The target was the nucleoside 2-deoxyribosyltransferase of Candidatus Pacearchaeota.

Target sequence: MKQPWIFKMDEKIFIGQAVTGCDFEKIKKESLEIINLLKEKGYHPYCTLCEADSFQSKTKKEKFKHAFNLIDKNDVFLAIVRNENKSEGMLIEIGYSLAKNKRIILMINKNVKNTYLPEMFDETIQFKDSEDLIDKIKELRLKW

Starting minibinder sequence: QSYRMSAEQRFAAAIIIRKEVYISAKKKGDFDAFDAFAEAFPFSSDQYEYYKKVLDDDDFFPKFFQ

Computed backbone of the complex, before any changes:
Amino acid sequence: MKQPWIFKMDEKIFIGQAVTGCDFEKIKKESLEIINLLKEKGYHPYCTLCEADSFQSKTKKEKFKHAFNLIDKNDVFLAIVRNENKSEGMLIEIGYSLAKNKRIILMINKNVKNTYLPEMFDETIQFKDSEDLIDKIKELRLKW
Amino acid sequence: QSYRMSAEQRFAAAIIIRKEVYISAKKKGDFDAFDAFAEAFPFSSDQYEYYKKVLDDDDFFPKFFQ
């Protein structure tokens, strides 16, 4: 299996996810596993799905401003797309990351078709299911 | 071989996304997301006119949003 992409050691990674049409609790557990795997490899991942309850009281506008601040502080925007449902929130995060010249990487379920998303990303990695997504994260090539 | 978009192309794509978000906001009657994006990514009339040429170039983003 080839590793399709390389992060630099110590890179800060903002993880953006489309959650529409997904089981939220399953995705939250999966995201925590991804965060732990990336940390073991020496990266600095961040995911808003795992934030404390105090974030939940913020207005929609405040939540976006928080996400933009996090994107500013990170080196890479890593998007995870699991289904065909569009997410306005993730599109906004992609647009902001593009405008700020962040490196953007897409992990997308192979069954998601007829989408323009790969044309917007620096790299695209396909996965077939949750287990394969995790396997792809485990097989990231470490940079010396 | 994976090619990175130029800074100009990335900025134009962000303008396209901002336009998409505006259209969605107008349809919903809810501008909270658009206002947040517009505040974080402002551009002037001059910037819009400059990138309008880039957005109208069919070869620039031939598959963009289709």
């Amino acid at each position: 299996m080839k590793q399709p992409w390389i992060f630099k050691m110590d890179e800060k990674i903002f993880i953006g996810q489309a959650v529409t049409g997904c089981d939220f609790e399953k995705i939250k557990k999966e995201s925590l596993e991804i965060i732990n795997l990336l940390k073991e490899k020496g990266y600095h991942p961040y995911c808003t799905l795992c934030e404390a309850d105090s974030f939940q009281s913020k207005t929609k506008k405040e939540k976006f401003k928080h996400a933009f601040n996090l994107i500013d502080k990170n080196d890479v925007f890593l998007a995870i797309v699991r289904n065909e449902n569009k997410s306005e929130g993730m599109l906004i995060e992609i647009g902001y990351s593009l405008a700020k010249n962040k490196r953007i990487i897409l992990m997308i379920n192979k069954n998601v078709k007829n989408t323009y998303l790969p044309e917007m990303f620096d790299e695209t990695i396909q996965f077939k299911d949750s287990e394969d997504l995790i396997d792809k994260i485990k097989e990231l090539r470490l940079k010396w | 071989q994976s090619y990175r978009m130029s800074a100009e192309q990335r900025f134009a794509a962000a303008i396209i996304i901002r336009k998409e978000v505006y259209i969605s906001a107008k349809k919903k009657g809810d501008f909270d997301a658009f206002d947040a994006f517009a505040e974080a990514f402002p551009f002037s009339s001059d910037q819009y006119e400059y990138y309008k040429k880039v957005l109208d170039d069919d070869d620039f983003f031939p598959k963009f949003f289709q």

All structures and binding effects described here were predicted by computation, and none was measured.

The first candidate carried Gln1Ser, at the binder's amino terminus, and ranked about level with the starting design, which remained the running best. Neither glutamine nor serine made a lasting contact with the target, so the position probably had little to contribute.

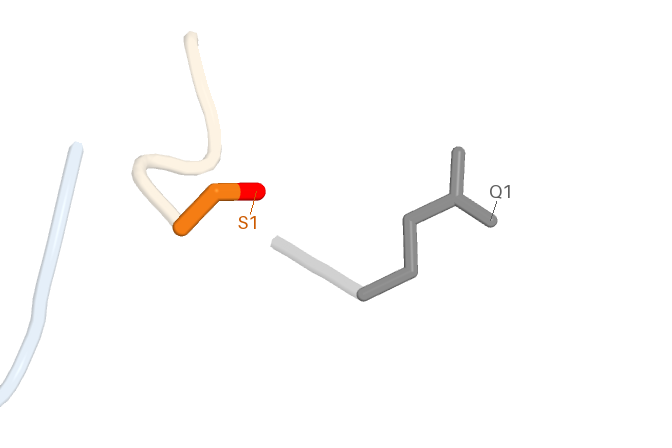
Gln1Ser, with the old binder overlaid on the new pose, the old side chain gray and the new one orange; target residues, blue in close-ups, are too distant to appear here. In every panel, a dashed line is a polar contact in that particular model; the description keeps to bonds found in a majority of the models.

Ala36Glu and Glu39Gln, both in helix 2, were together expected to leave affinity about unchanged and were not kept. Glu36 retained alanine's contact with target Phe64 and also reached target Lys61, while neutral Gln39 gave up the salt bridges to target Lys61 and Lys65. A gain may have offset a loss, or neither may have mattered much.

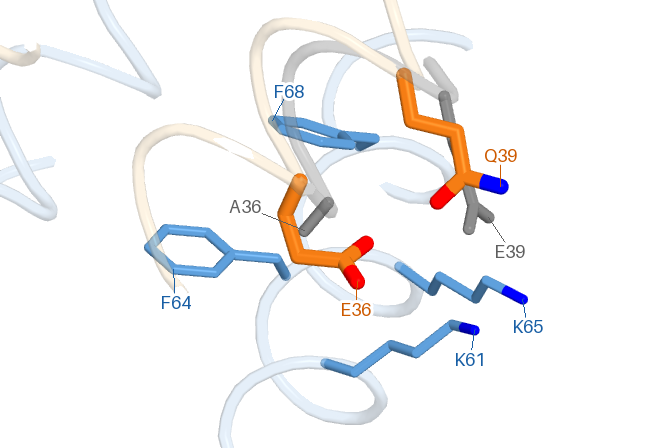
Ala36Glu and Glu39Gln, with target Lys61, Phe64, Lys65 and Phe68.

With Phe41Trp, in the loop after helix 2, the design was predicted to bind better and became the running best. Both rings rested against target Ala99, and the larger indole may have covered that small side chain more fully. Elsewhere, binder Asp32 reached target Lys61, while binder Ala36 and Phe37 lost their packing against target Phe64 and Ile92, respectively.

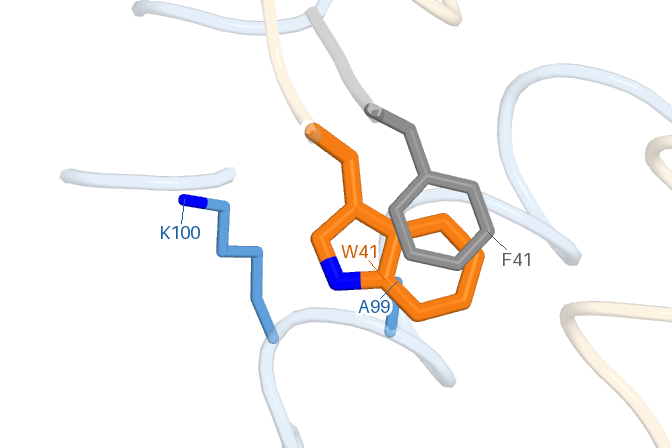
Phe41Trp, with target Ala99 and Lys100.

The next candidate combined Ala14Val in helix 1 with Trp41Pro, and it ranked worse. Valine touched target Leu98 and Ala99 as alanine had, but proline lost tryptophan's hold on Ala99. That loss was a plausible cause, although the mutations were not separated. New contacts from binder Arg4 to target Asn101 and Arg103 did not compensate.

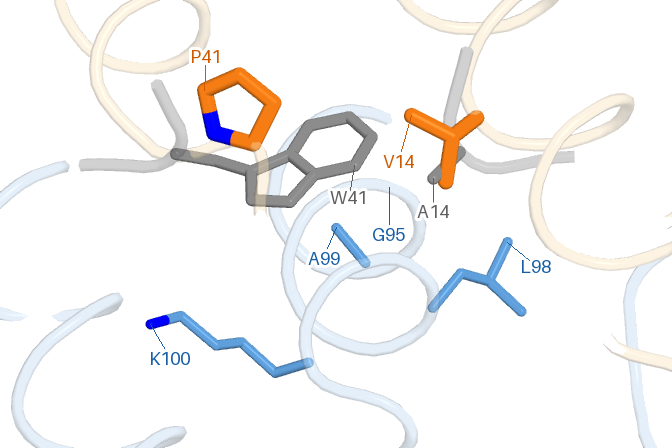
Ala14Val and Trp41Pro, with target Gly95, Leu98, Ala99 and Lys100.

Pairing Trp41Phe with Pro62Asp in helix 4 was expected to reduce affinity. Phenylalanine still lay against target Ala99, whereas Asp62 lost proline's glancing contact with target Tyr116. The result agreed with the earlier preference for tryptophan, though the aspartate may have contributed.

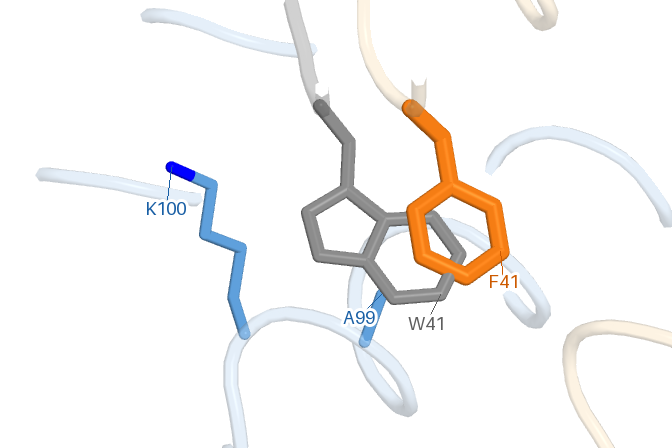
Trp41Phe, with target Ala99 and Lys100.

Ser24Gly, in helix 1, made little difference to the ranking and was set aside. Removing the hydroxyl removed a hydrogen bond to target Glu88. Such bonds compete with water, which may explain why this one seemed dispensable.

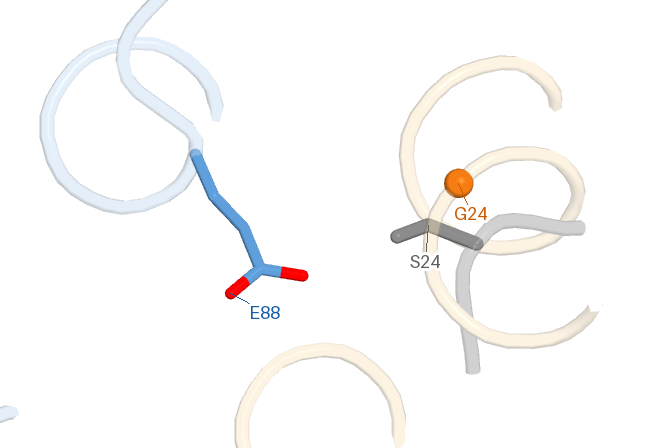
Ser24Gly, with target Glu88.

A candidate bearing Trp41Phe and the helix 4 mutation Phe65Val was predicted to bind worse. Neither residue at position 65 engaged the target consistently. The smaller ring at position 41 still met target Ala99, but binder Asp32 lost contact with target Lys60 and Lys61. Removal of the indole was again a likely cause, and Trp41 stayed in the running best.

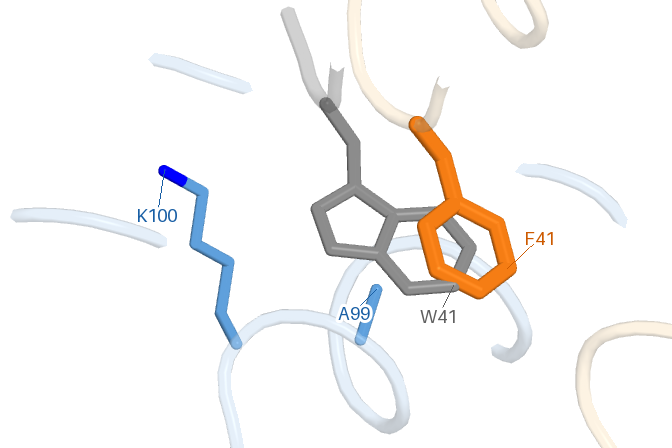
Trp41Phe, shown beside target Ala99 and Lys100.

Ala33Asn and Ala36Ile, a turn apart in helix 2, were expected to enhance affinity, and both were carried forward. Ala33 had touched target Phe64; asparagine instead formed hydrogen bonds with target Lys60 and Glu88 and lay against Ile92. Ala36 had only grazed the target, whereas isoleucine nestled among its Lys60, Lys61, Phe64 and Phe68. A branched hydrocarbon suits both aromatic rings and the nonpolar stems of lysines.

The surrounding contacts shifted too. Binder Ile16 and Phe65 reached target Met120, and binder Phe37 regained target Ile92, while binder Asp30 and Asp32 let go of the target's lysines. This candidate alone could not show which mutation mattered more.

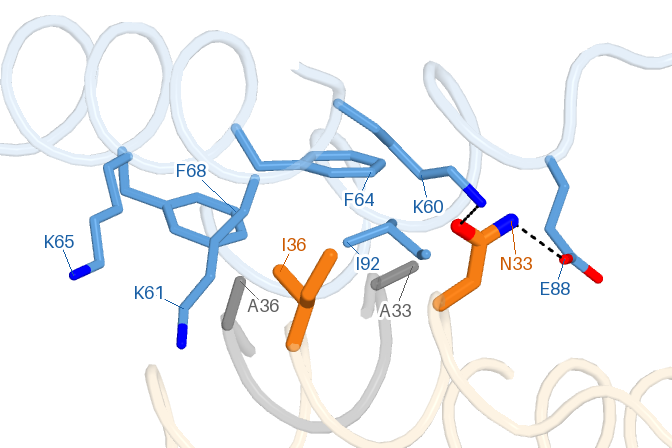
Ala33Asn and Ala36Ile, with target Lys60, Lys61, Phe64, Phe68, Glu88 and Ile92.

Ile17Glu in helix 1, together with Phe65Tyr, ranked far worse, and the binder could not be placed reliably on the target. Ile17 had occupied a nonpolar patch formed by target Leu91, Ile94, Gly95 and Met120, and Phe65 had touched target Glu119 and Met120. Burying a carboxylate in that patch would strip it of water without supplying a countercharge, probably a greater disturbance than tyrosine's added hydroxyl.

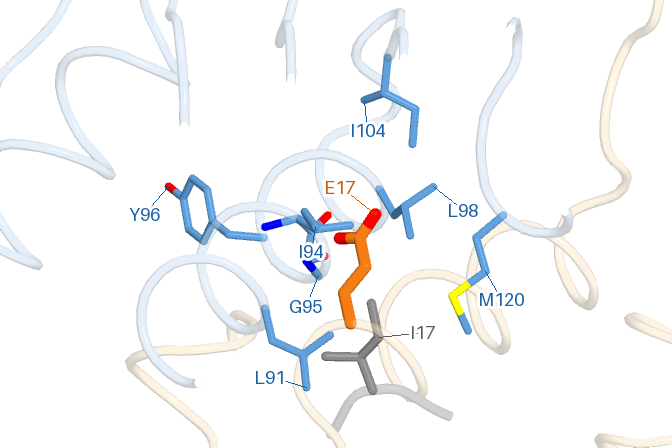
Ile17Glu, overlaid on the earlier design's pose, with target Leu91, Ile94, Gly95, Met120 and their neighbors.

The Asn33Leu candidate was predicted to bind about as well as the running best, so asparagine stayed. Leucine exchanged the hydrogen bonds to target Lys60 and Glu88 for packing against those residues and Phe64, while keeping the contact with Ile92. This mixed surface apparently accepted either a polar or a nonpolar partner of similar size.

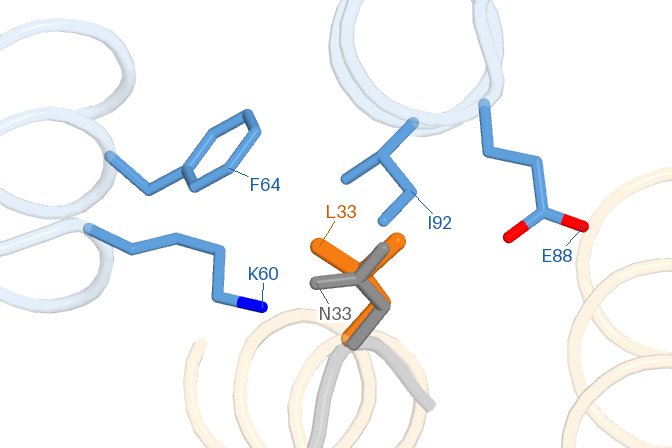
Asn33Leu, with target Lys60, Phe64, Glu88 and Ile92.

Ser24Ala left predicted affinity essentially unchanged and was not adopted. Alanine merely brushed target Glu88, to which serine had donated a hydrogen bond. As with glycine, the hydroxyl appeared to be expendable.

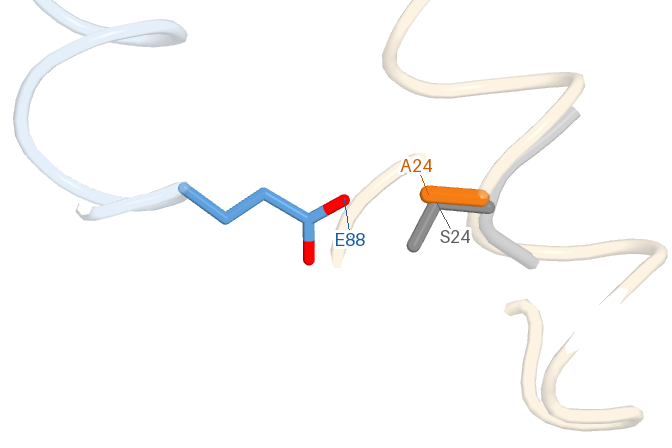
Ser24Ala, with target Glu88.

The reversion Ile36Ala was expected to reduce affinity greatly. Alanine still touched target Lys61 and Phe64 but no longer reached Lys60 or Phe68, and binder Trp41 lost its contact with target Ala99. Polar contacts gained by binder Glu20 and Asp30 did not make up the difference. Because Asn33 remained, this candidate isolated the value of Ile36, whose bulk probably both filled its own site and helped seat the nearby loop.

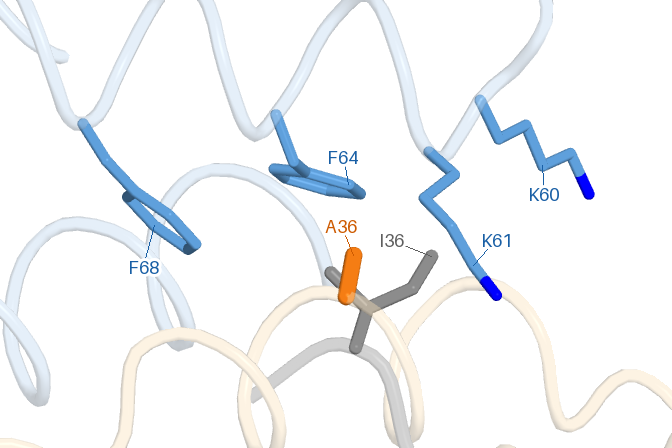
Ile36Ala, with target Lys60, Lys61, Phe64 and Phe68.

Tyr3Lys, in the amino-terminal loop, ranked about the same as the running best and was not retained. Tyrosine had only skimmed target Asp122. Lysine packed against that residue, paired with it backbone to backbone, and formed a salt bridge and a hydrogen bond with target Glu119. The richer contacts did not explain the flat result, though the cost of ordering and dehydrating a flexible segment may have cancelled their benefit.

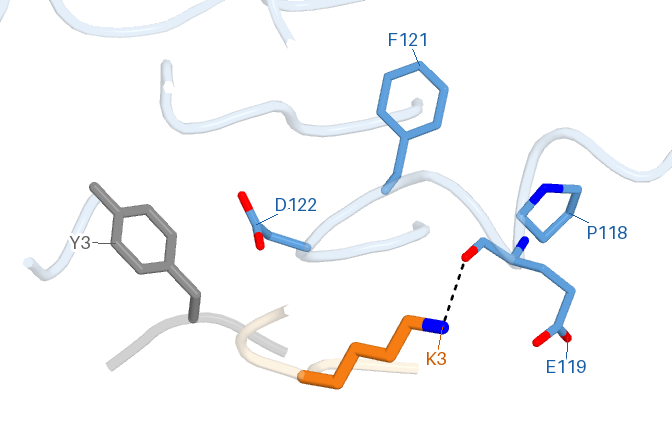
Tyr3Lys, with the old binder overlaid on the new pose, beside target Pro118, Glu119, Phe121 and Asp122.

With Glu20Gln in helix 1 and Ala40Asn in helix 2, the design was predicted to bind far worse. Gln20 lay against target Tyr116 as glutamate had. Ala40 had fitted against target Phe68 and Tyr96, but asparagine kept only Phe68. Binder Phe37 also lost target Tyr96, and binder Ala14 lost target Ala99. A larger, polar residue at position 40 may have disrupted a close aromatic fit, although a role for Gln20 could not be excluded.

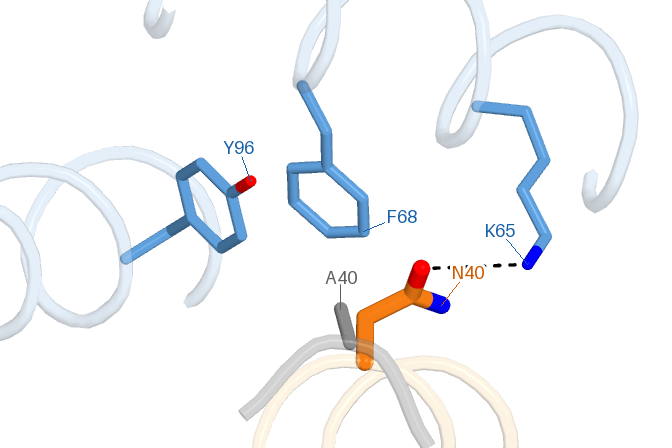
Ala40Asn, with target Lys65, Phe68 and Tyr96.

Ala13Ile and Ile17Glu, on successive turns of helix 1, ranked far worse and yielded no trustworthy bound structure. Ala13 had touched target Met120, part of the nonpolar patch covered by Ile17. Isoleucine at position 13 might have caused crowding, but both candidates containing Glu17 fared alike, which pointed to the charge as the likelier cause.

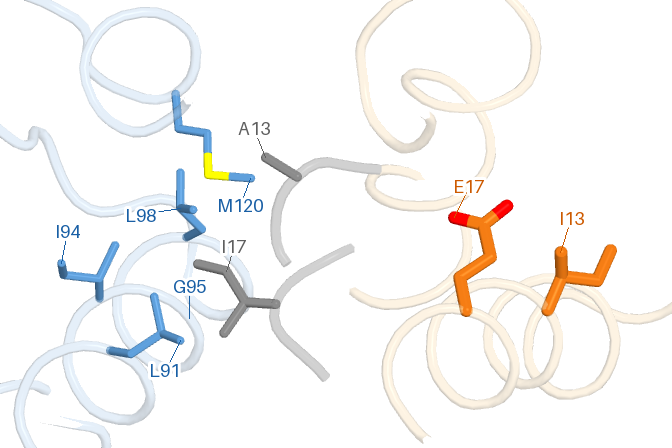
Ala13Ile and Ile17Glu, overlaid on the earlier design's pose, with target Leu91, Ile94, Gly95, Leu98 and Met120.

Met5Leu in the amino-terminal loop and Arg10Lys in helix 1 were expected to enhance affinity, giving a new running best. Leucine preserved methionine's packing against target Met120 and Phe121 and added a hydrogen bond from its backbone to Asp122. Lysine kept arginine's salt bridge to target Asp122, its hydrogen bond to the Lys102 backbone and its packing against Leu98 and Asn101, but lost a hydrogen bond to Asn101. The less flexible leucine may have steadied the loop, but these modest changes did not establish which mutation helped.

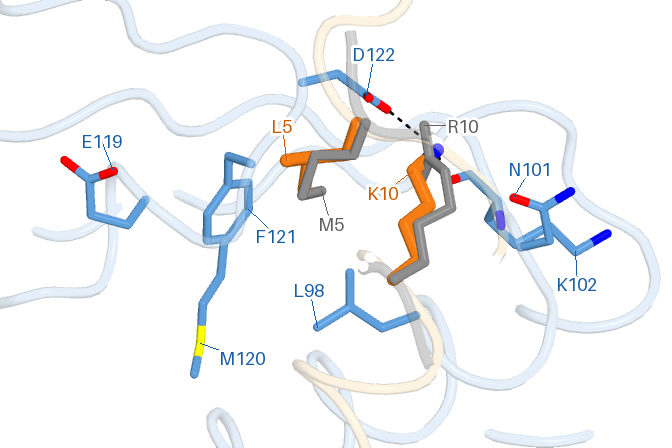
Met5Leu and Arg10Lys, with target Leu98, Asn101, Lys102, Met120, Phe121 and Asp122.

Combining Tyr3Lys with Glu20Asp produced no appreciable change in ranking, and the running best stood. Lysine traded tyrosine's packing against target Arg103 and Asp122 for a backbone hydrogen bond with Asp122, while binder Arg4 lost its own backbone bond to that residue. The shorter Asp20 maintained both the packing and the hydrogen bond with target Tyr116, so the exchange appeared roughly even.

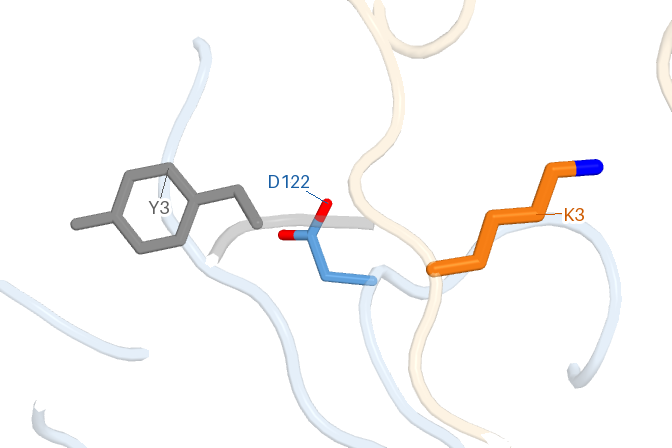
Tyr3Lys, with the old binder overlaid on the new pose, beside target Asp122.

The best design overall carried Met5Leu, Arg10Lys, Ala33Asn, Ala36Ile and Phe41Trp. It ranked far better than the starting design, and its interface was predicted with confidence.

Final sequence: QSYRLSAEQKFAAAIIIRKEVYISAKKKGDFDNFDIFAEAWPFSSDQYEYYKKVLDDDDFFPKFFQ

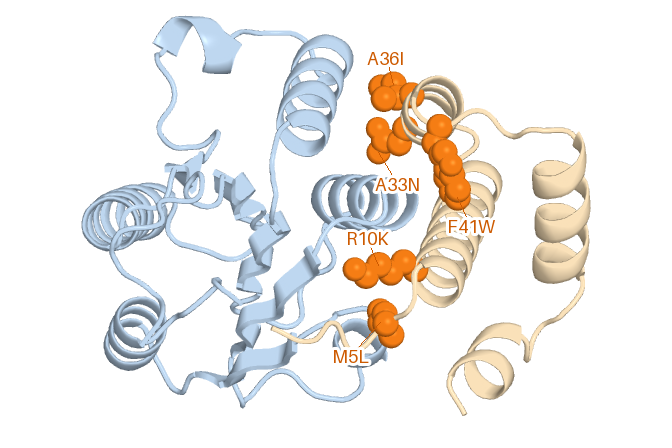
The whole final complex, with the target pale blue, the binder pale orange and the side chains that differ from the start as orange spheres.

The predictions favored a binder that covered the target's nonpolar helical surface with side chains of well-matched size. The clearest preferences were for a branched hydrophobic residue at binder position 36, against target Phe64 and Phe68, and for tryptophan at position 41, over target Ala99. Paired mutations also supported a nonpolar residue at position 17, against target Leu91, Ile94, Gly95 and Met120, and a small one at position 40, beside target Phe68 and Tyr96. Binder Phe37 covered target Ile92, Gly95 and Tyr96 but was never varied. Near target Met120 and Asp122, binder Leu5 and Lys10 were favored as a pair, supplying nonpolar packing and a complementary charge.

Binder position 33 accepted asparagine or leucine, and the changes tried at positions 1, 3 and 24 mattered little, even when hydrogen bonds came or went. Predicted binding was best served by avoiding a smaller side chain at position 36 or 41 and, on the less direct evidence of paired mutations, a negative charge at position 17 or a larger polar residue at position 40.